Q: The target is a head decoration protein from Vallitalea: MINLHNTIGEFVPDKLIADTQIPIRLEGIVLEKGQSVLKRGTLLGRKESDGLYKIVNKASSDGSQKPICVLTDDVDTGDDSAVKDVRTTAYLSGVFNQNALIIEGNGEPVDFKEELRDRSIYLENTK

The starting binder is a nanobody, numbered sequentially along its chain: QVQLVESGGGLVQPGGRLRLSCAASGFISSIDLMQWYRQSPGTERELVAAISRYGDFIDYGDSVKGRFTISRDNAKTTVYLEMNSLKPEDTATYYCSALTRRGKYWGRGTQVTVSS

The two are predicted to dock like this:
């Protein structure tokens, strides 16, 4: 029998998690304001000066250019007028579909494959 | 498939308390993280609280920390949100969500109104 709740409930499919054989670990983090909407699957690095998290960009030099976790949910961090940093959650480990990961600027998430592997974050190419 | 049903919302005076429940059914062994979100008209959904599958990770939004407590039952089928010292700005539709390997499931929400 079709479950009416399931047919009218909201389900947002994605292919971010490729495999569950490696334990997924989670962390609470604070995203720096003013990064607009960051999507689930965004690679995040931590600024050395204040510990705030930003979308990874290879061109950055504040420490956030090095990915350390994967954003669990879409988060609106606001525009240039934003006044409040945003608490959220992130994956510290797991097996992820490289095609579902997001960085800013030049390059591709797969460019960080070895660095992420050292942190128990593994990438697969599952189309 | 996972289904989520929220309950426990209602109208309460400032300083009051409510307990929300989110009952999960279906393929619940696939759930890695259960979350409560809230949304007021004209605003974006914001994270209120999160609890991992085994309860070893718990986190709260800054505006509710110290006032709200997330927990889950031993069978891991129901997640609770104890809301104390409620304020008018806590008025919102509260949604339960479950993050799984296949994506994110949302409940239909339950209304909480804090008004004198």
């Amino acid at each position: 029998m079709i479950n009416l709740h399931n047919t009218i409930g909201e389900f947002v499919p994605d292919k971010l998690i490729a495999d569950t054989q490696i334990p997924i670990r989670l962390e609470g983090i604070v995203l720096e304001k003013g990064q607009s909407v960051l999507k689930r699957g965004t690679l995040l690095g931590r600024k050395e000066s204040d510990g705030l998290y930003k979308i990874v960009n290879k061109a950055s030099s504040d420490g956030s250019q090095k990915p350390i976790c994967v954003l669990t949910d879409d988060v609106d961090t606001g525009d240039d007028s934003a006044v409040k940093d945003v608490r959220t959650t992130a994956y510290l480990s797991g097996v992820f579909n490289q095609n579902a990961l997001i960085i800013e600027g030049n390059g591709e998430p797969v460019d960080f494959k070895e660095e992420l592997r050292d942190r128990s974050i593994y990438l697969e190419n599952t189309k | 498939q996972v289904q989520l049903v929220e309950s426990g919302g209602g109208l309460v005076q400032p300083g009051g308390r409510l307990r929300l429940s989110c009952a999960a059914s279906g393929f619940i062994s696939s759930i890695d993280l259960m979350q409560w979100y809230r949304q007021s008209p004209g605003t974006e959904r914001e994270l209120v609280a999160a609890i991992s599958r085994y309860g070893d990770f718990i986190d709260y939004g800054d505006s509710v920390k110290g006032r709200f407590t997330i927990s889950r039952d031993n069978a891991k089928t129901t997640v609770y949100l104890e809301m104390n010292s409620l304020k008018p700005e806590d008025t919102a539709t509260y949604y339960c969500s479950a993050l799984t390997r296949r994506g994110k499931y949302w409940g239909r929400g339950t209304q909480v109104t804090v008004s004198s």

A: All structures and binding effects here are computed predictions, and none has been measured.

Q: The first candidate makes the substitution I28->T in the binder's CDR1, where isoleucine has no lasting contact with the target. What happens?

A: Predicted binding is essentially unchanged, so the starting design stays. Threonine makes no lasting contact either, which probably explains the tolerance, although binder Q35 adds a hydrogen bond to target T89.

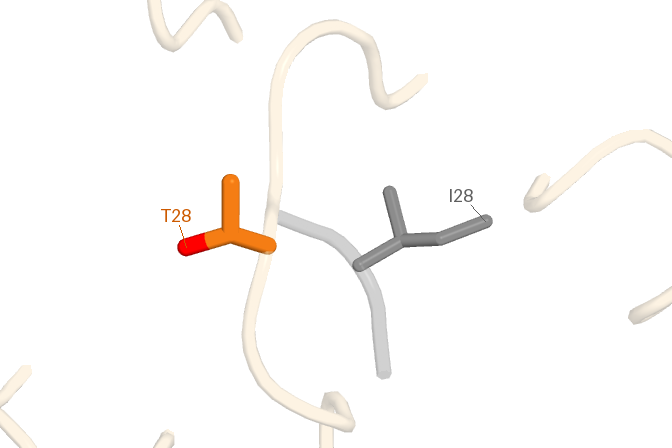
Binder I28->T, with no target residue close enough to draw; close-ups show old side chains in gray, new ones in orange and target residues in blue. Dashes in these pictures mark polar contacts in a single prediction; a bond that most other predictions lack is treated as absent in the text.

Q: Next come F57->Q and D59->R in CDR2, with K104->G in CDR3. F57 lies against target L26, E27, G28 and T89, and D59 forms a salt bridge with target R87. K104 rests against and salt-bridges target D73, and its backbone hydrogen-bonds to target V12.

A: The predicted loss is large, and the binder cannot be placed reliably. Removing an aromatic ring and both salt bridges, while setting arginine opposite target R87, could all contribute.

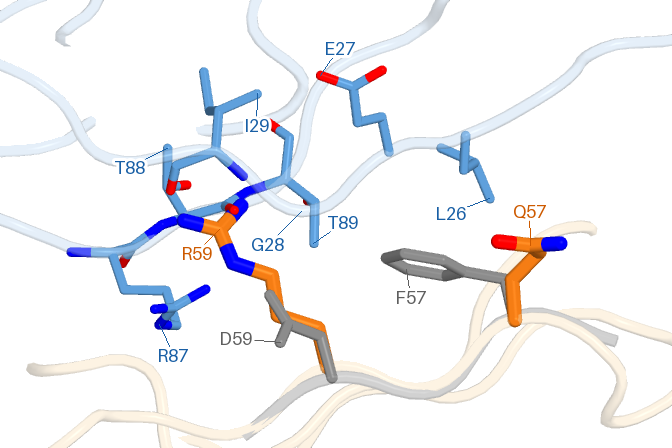
Binder F57->Q and D59->R, overlaid on the earlier pose near target L26, E27, G28, R87 and T89.

Q: What about S52->Y, G103->A and K104->L? S52 in CDR2 grazes target L26, G103 in CDR3 skims target F11 through D14, and K104 pairs with target D73 and V12.

A: This candidate also suffers a large predicted loss, leaving its pose uncertain. Leucine cannot replace lysine's charge, and the other substitutions may crowd the interface, but their effects are inseparable here.

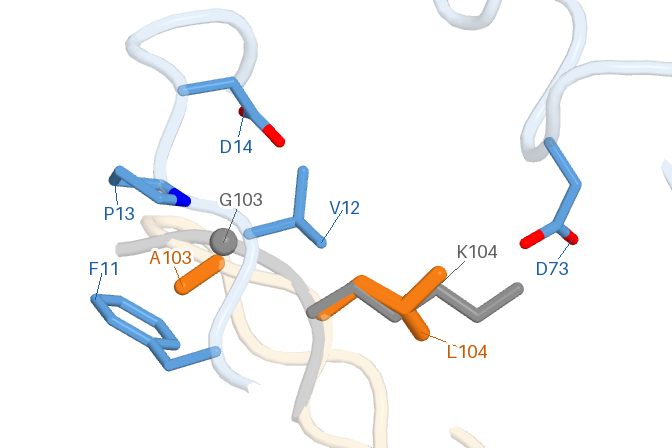
Binder K104->L and G103->A, overlaid on the earlier pose beside target F11 through D14 and D73.

Q: And D32->I, A50->V and R102->E? D32 in CDR1 brushes target I17, I24 and L26, A50 in CDR2 brushes target T89, and R102 in CDR3 shares a backbone hydrogen bond with target D14.

A: A predicted gain makes this the best design so far, and all three carry forward. I32 settles against target I24, V50 still only brushes T89, and E102 keeps the backbone bond. Elsewhere, binder R108 reaches target T7, L99 eases away from target T72, and K65 nears the like-charged target R87. Isoleucine plausibly suits its hydrophobic neighbors better than aspartate, though no substitution is isolated.

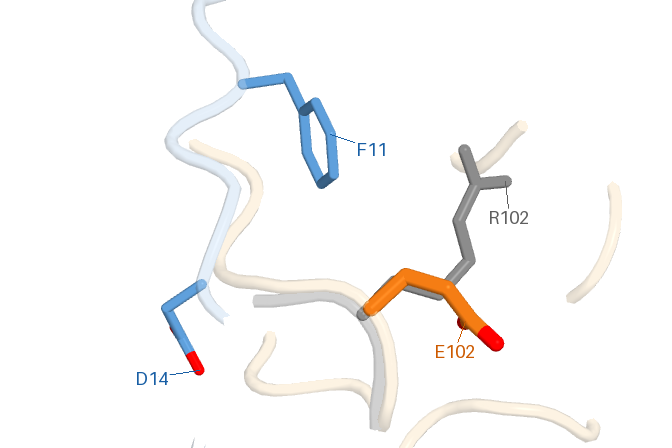
Binder R102->E beside target F11 and D14.

Q: Suppose the only change is F57->Y, at the ring covering target L26, E27, G28 and T89.

A: That brings a predicted loss, with no dependable pose. Tyrosine adds just a hydroxyl, so this site may lack room for it or a partner to bond with it.

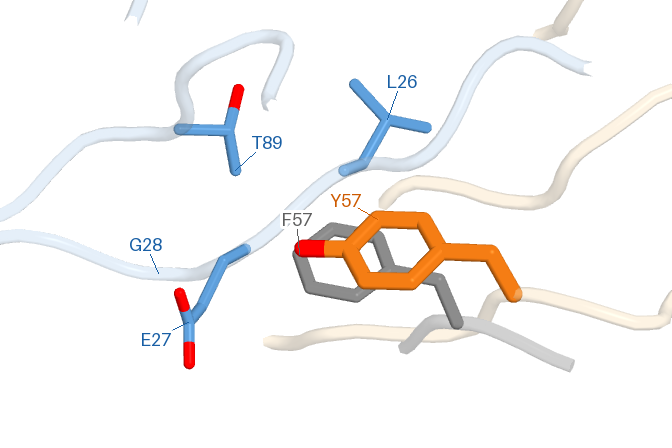
Binder F57->Y near target L26, E27, G28 and T89.

Q: How do I28->T, R53->S and L99->D fare? Neither I28 nor CDR2's R53 holds a steady target contact, while L99 in CDR3 sits loosely by target R40, T72, D73 and Y91.

A: Together they give a predicted loss and an uncertain placement. The old residues touch so little that their contacts don't explain it.

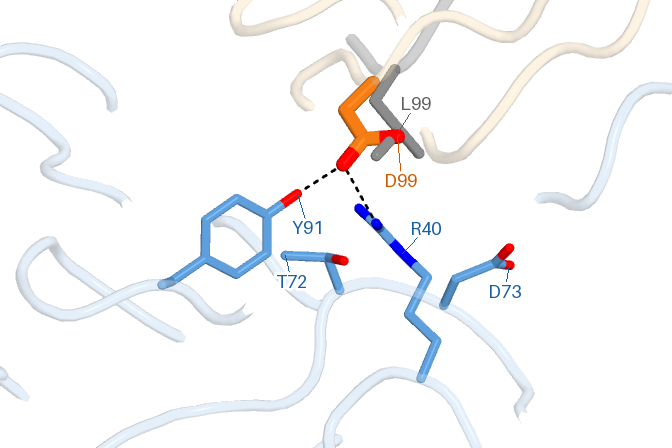
Binder L99->D near target R40, T72, D73 and Y91.

Q: Consider I32->W, Q35->A and R101->V. In CDR1, I32 meets target I24 and Q35 hydrogen-bonds to target D73. R101 in CDR3 lies along target I17 and T20 and hydrogen-bonds to the backbone of A18.

A: A large loss is predicted, and no reliable complex emerges. Alanine and valine cannot make those side-chain hydrogen bonds, and tryptophan may be too bulky beside target I24.

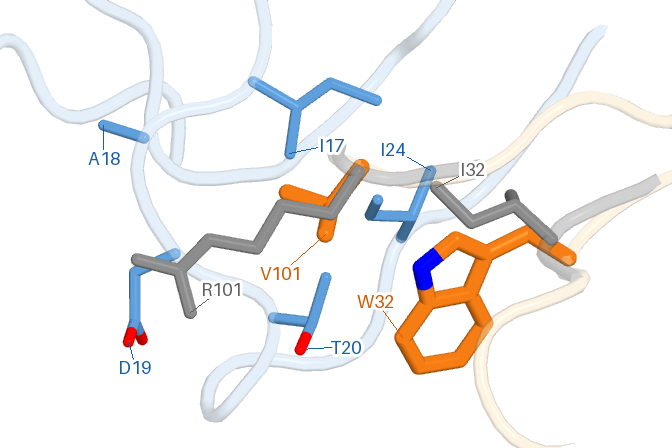
Binder R101->V and I32->W, overlaid on the earlier pose near target I17 through T20 and I24.

Q: Another candidate combines S52->R, F57->L and Y105->R. S52 grazes target L26, F57 covers the patch around target G28, and Y105 in CDR3 leans on target F11.

A: The outcome is a large predicted loss, with the binding position unresolved. Leucine may cover that patch less well than a flat ring, but either arginine could also be responsible.

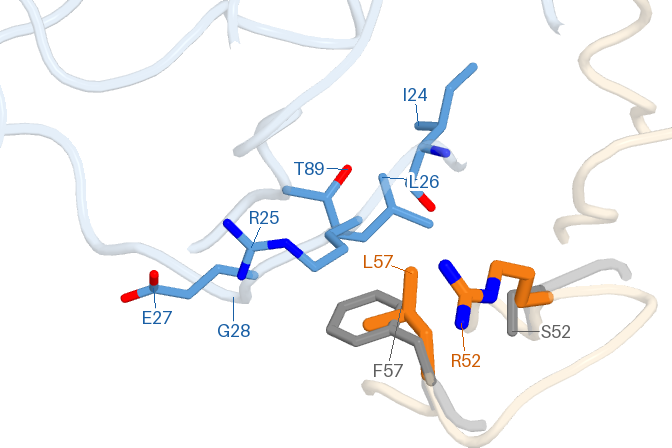
Binder F57->L and S52->R, overlaid on the earlier pose near target I24 through G28 and T89.

Q: What follows from I32->W, L33->V and D59->Q? The CDR1 neighbors I32 and L33 touch target I24 and L26 respectively, and D59 pairs with target R87.

A: Again the predicted loss is large and the pose unreliable. Glutamine gives up the salt bridge, and valine may fall short of target L26. Both candidates containing W32 fare badly, but each has other liabilities.

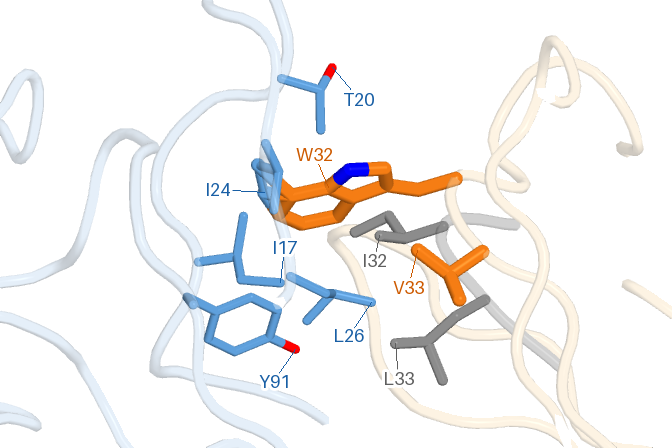
Binder I32->W and L33->V near target I17, T20, I24, L26 and Y91.

Q: What does L99->D do alone, replacing the leucine that skirts target R40, T72, D73 and Y91?

A: There is no appreciable predicted change, and it is not kept. D99 forms a salt bridge with target R40 and a hydrogen bond with Y91, but sits near the negative D73, while binder K104 now meets the positive R40. Attraction and repulsion may cancel. This suggests the earlier loss with D99 arose from R53->S or from the combination.

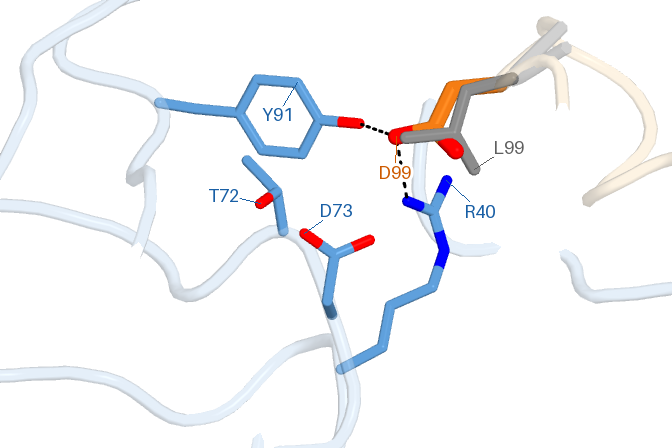
Binder L99->D among target R40, T72, D73 and Y91.

Q: Now take V50->Y, L99->F and Y105->F. V50 lightly touches target T89, L99 is loose beside target R40 and D73, and Y105 rests on target F11.

A: These produce a large predicted loss, without a trustworthy pose. Tyrosine may overfill the space at binder position 50, although the phenylalanines cannot be cleared.

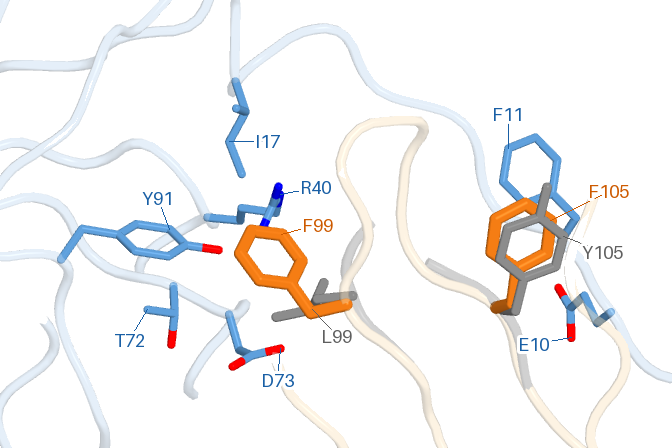
Binder L99->F and Y105->F, overlaid on the earlier pose near target E10, F11, R40, D73 and Y91.

Q: And L99->W alone, at that same lightly contacting leucine?

A: The predicted gain is large, so W99 joins the best design so far. Tryptophan presses against target D14, R40 and D73 and hydrogen-bonds to D73, while binder R108 loses contact with target T7. Its broad ring probably fills space that leucine and aspartate leave open, and its ring NH can donate a hydrogen bond without adding charge.

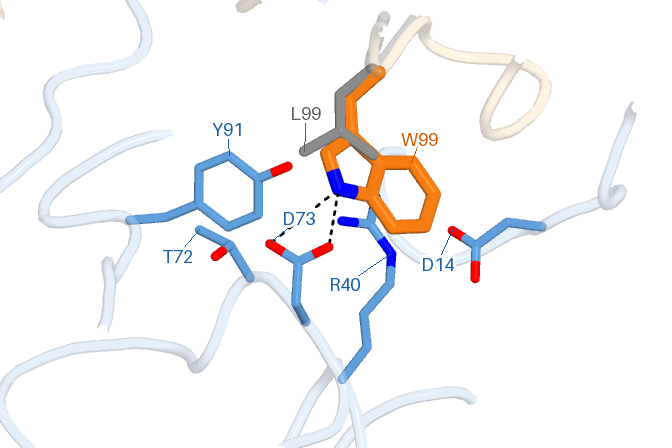
Binder L99->W among target D14, R40, T72, D73 and Y91.

Q: How about I28->T, Y54->D and Y105->A? I28 and CDR2's Y54 have no persistent target contacts, and Y105 lies against target F11.

A: They yield a predicted gain, and all three enter the best design so far. T28 and D54 make no steady contacts, and A105 only grazes target E10 and F11. Binder Q1 now rests on F11, while R101 stops leaning on target I17 and W106 on target E10. These shifts don't clearly explain the gain, but the ring at binder position 105 appears dispensable.

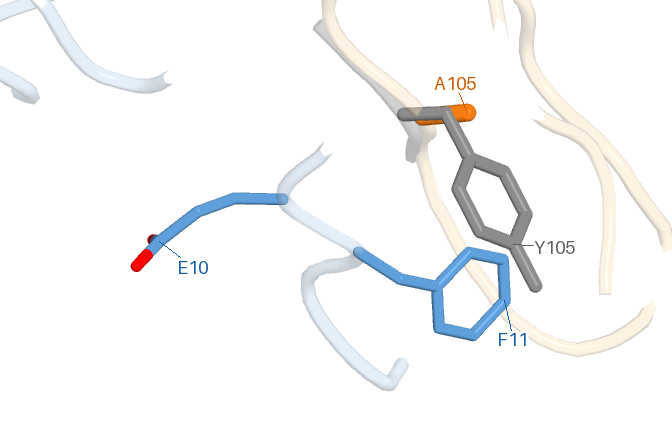
Binder Y105->A beside target E10 and F11.

Q: What is the effect of K104->Y, where lysine salt-bridges target D73 and makes a backbone hydrogen bond with target V12?

A: It causes a large predicted loss, and the pose becomes uncertain. Tyrosine could in principle keep the backbone bond, so the missing positive charge is a likely cause. That fits the losses in the candidates carrying glycine or leucine here too.

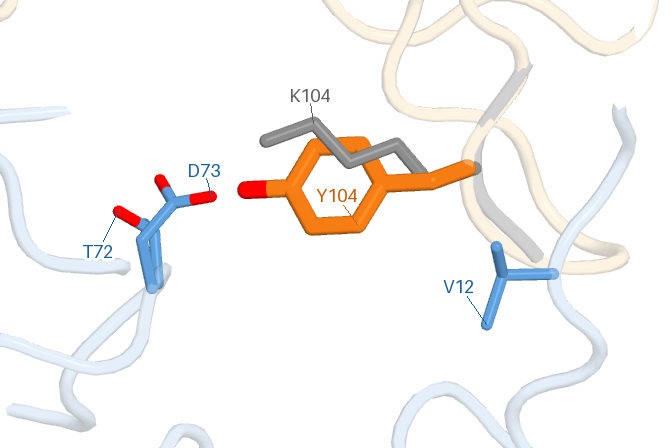
Binder K104->Y, overlaid on the earlier pose near target V12, T72 and D73.

Q: Take L33->I, S52->A and F57->I. L33 rests on target L26, S52 brushes it, and F57 spans target L26 through G28 and T89.

A: Predictions show a large loss and no settled placement. The substitutions are all hydrophobic, so shape may be the problem, with branched isoleucine fitting poorly where leucine or a flat ring sits.

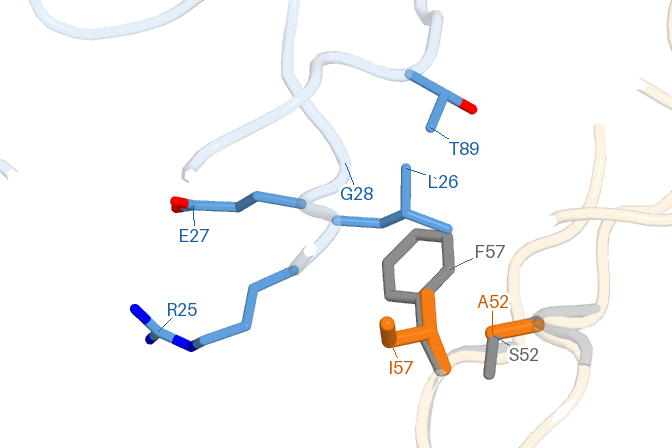
Binder F57->I and S52->A, overlaid on the earlier pose near target R25 through G28 and T89.

Q: What of L33->K, S52->F and R101->K? L33 and S52 border target L26, while R101 touches target T20 and hydrogen-bonds to the backbone of A18.

A: This candidate shows a large predicted loss, with its position in doubt. A charge and a bulky ring beside target L26 may both be unwelcome, and lysine may not reproduce arginine's hydrogen bond.

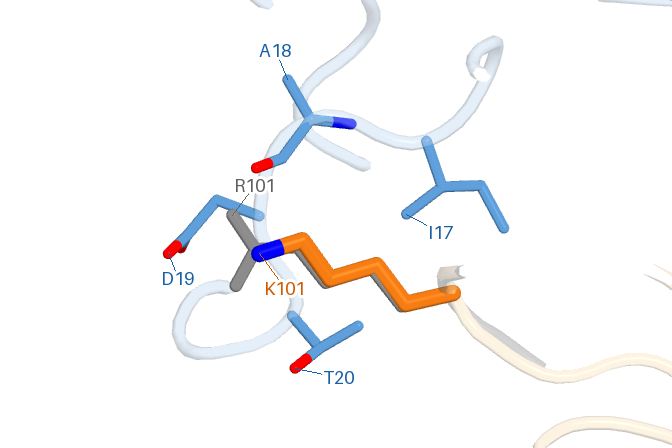
Binder R101->K near target I17, A18, D19 and T20.

Q: Which design is best overall?

A: It carries I28->T, D32->I, A50->V, Y54->D, L99->W, R102->E and Y105->A, with a large predicted gain over the start and a confidently modelled interface.

Its sequence is: QVQLVESGGGLVQPGGRLRLSCAASGFTSSIILMQWYRQSPGTERELVAVISRDGDFIDYGDSVKGRFTISRDNAKTTVYLEMNSLKPEDTATYYCSAWTREGKAWGRGTQVTVSS

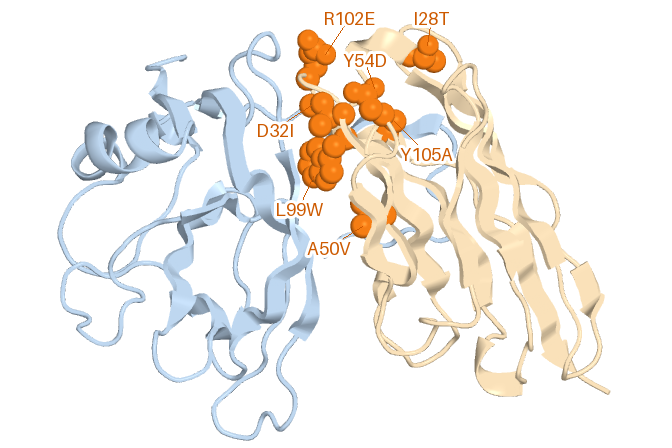
The final complex, with the target pale blue, the binder pale orange and side chains that differ from the start as orange spheres.

Q: What does this target want from a binder?

A: The predictions favor surrounding target D73 with partners: a positive K104, hydrogen bonds from Q35 and Y37, and the large ring of W99, which also reaches target D14 and R40. They favor hydrophobic side chains against the stretch from target I24 to G28, namely I32, L33 and especially F57.

The modelled interface also uses a negative D59 opposite target R87, and R101 against target A18 and T20. The backbones of binder E102, K104 and W106 hydrogen-bond along the target between G9 and D14. Binder positions 28, 54, 102 and 105 appear to allow quite different side chains.

The clearest things to avoid are tyrosines at binder positions 57 and 104, each a predicted loss alone. Tryptophan at 32, bulky residues at 50 or 52, and replacing L33, Q35, D59 or R101 also look unfavorable, though that evidence comes only from combined substitutions.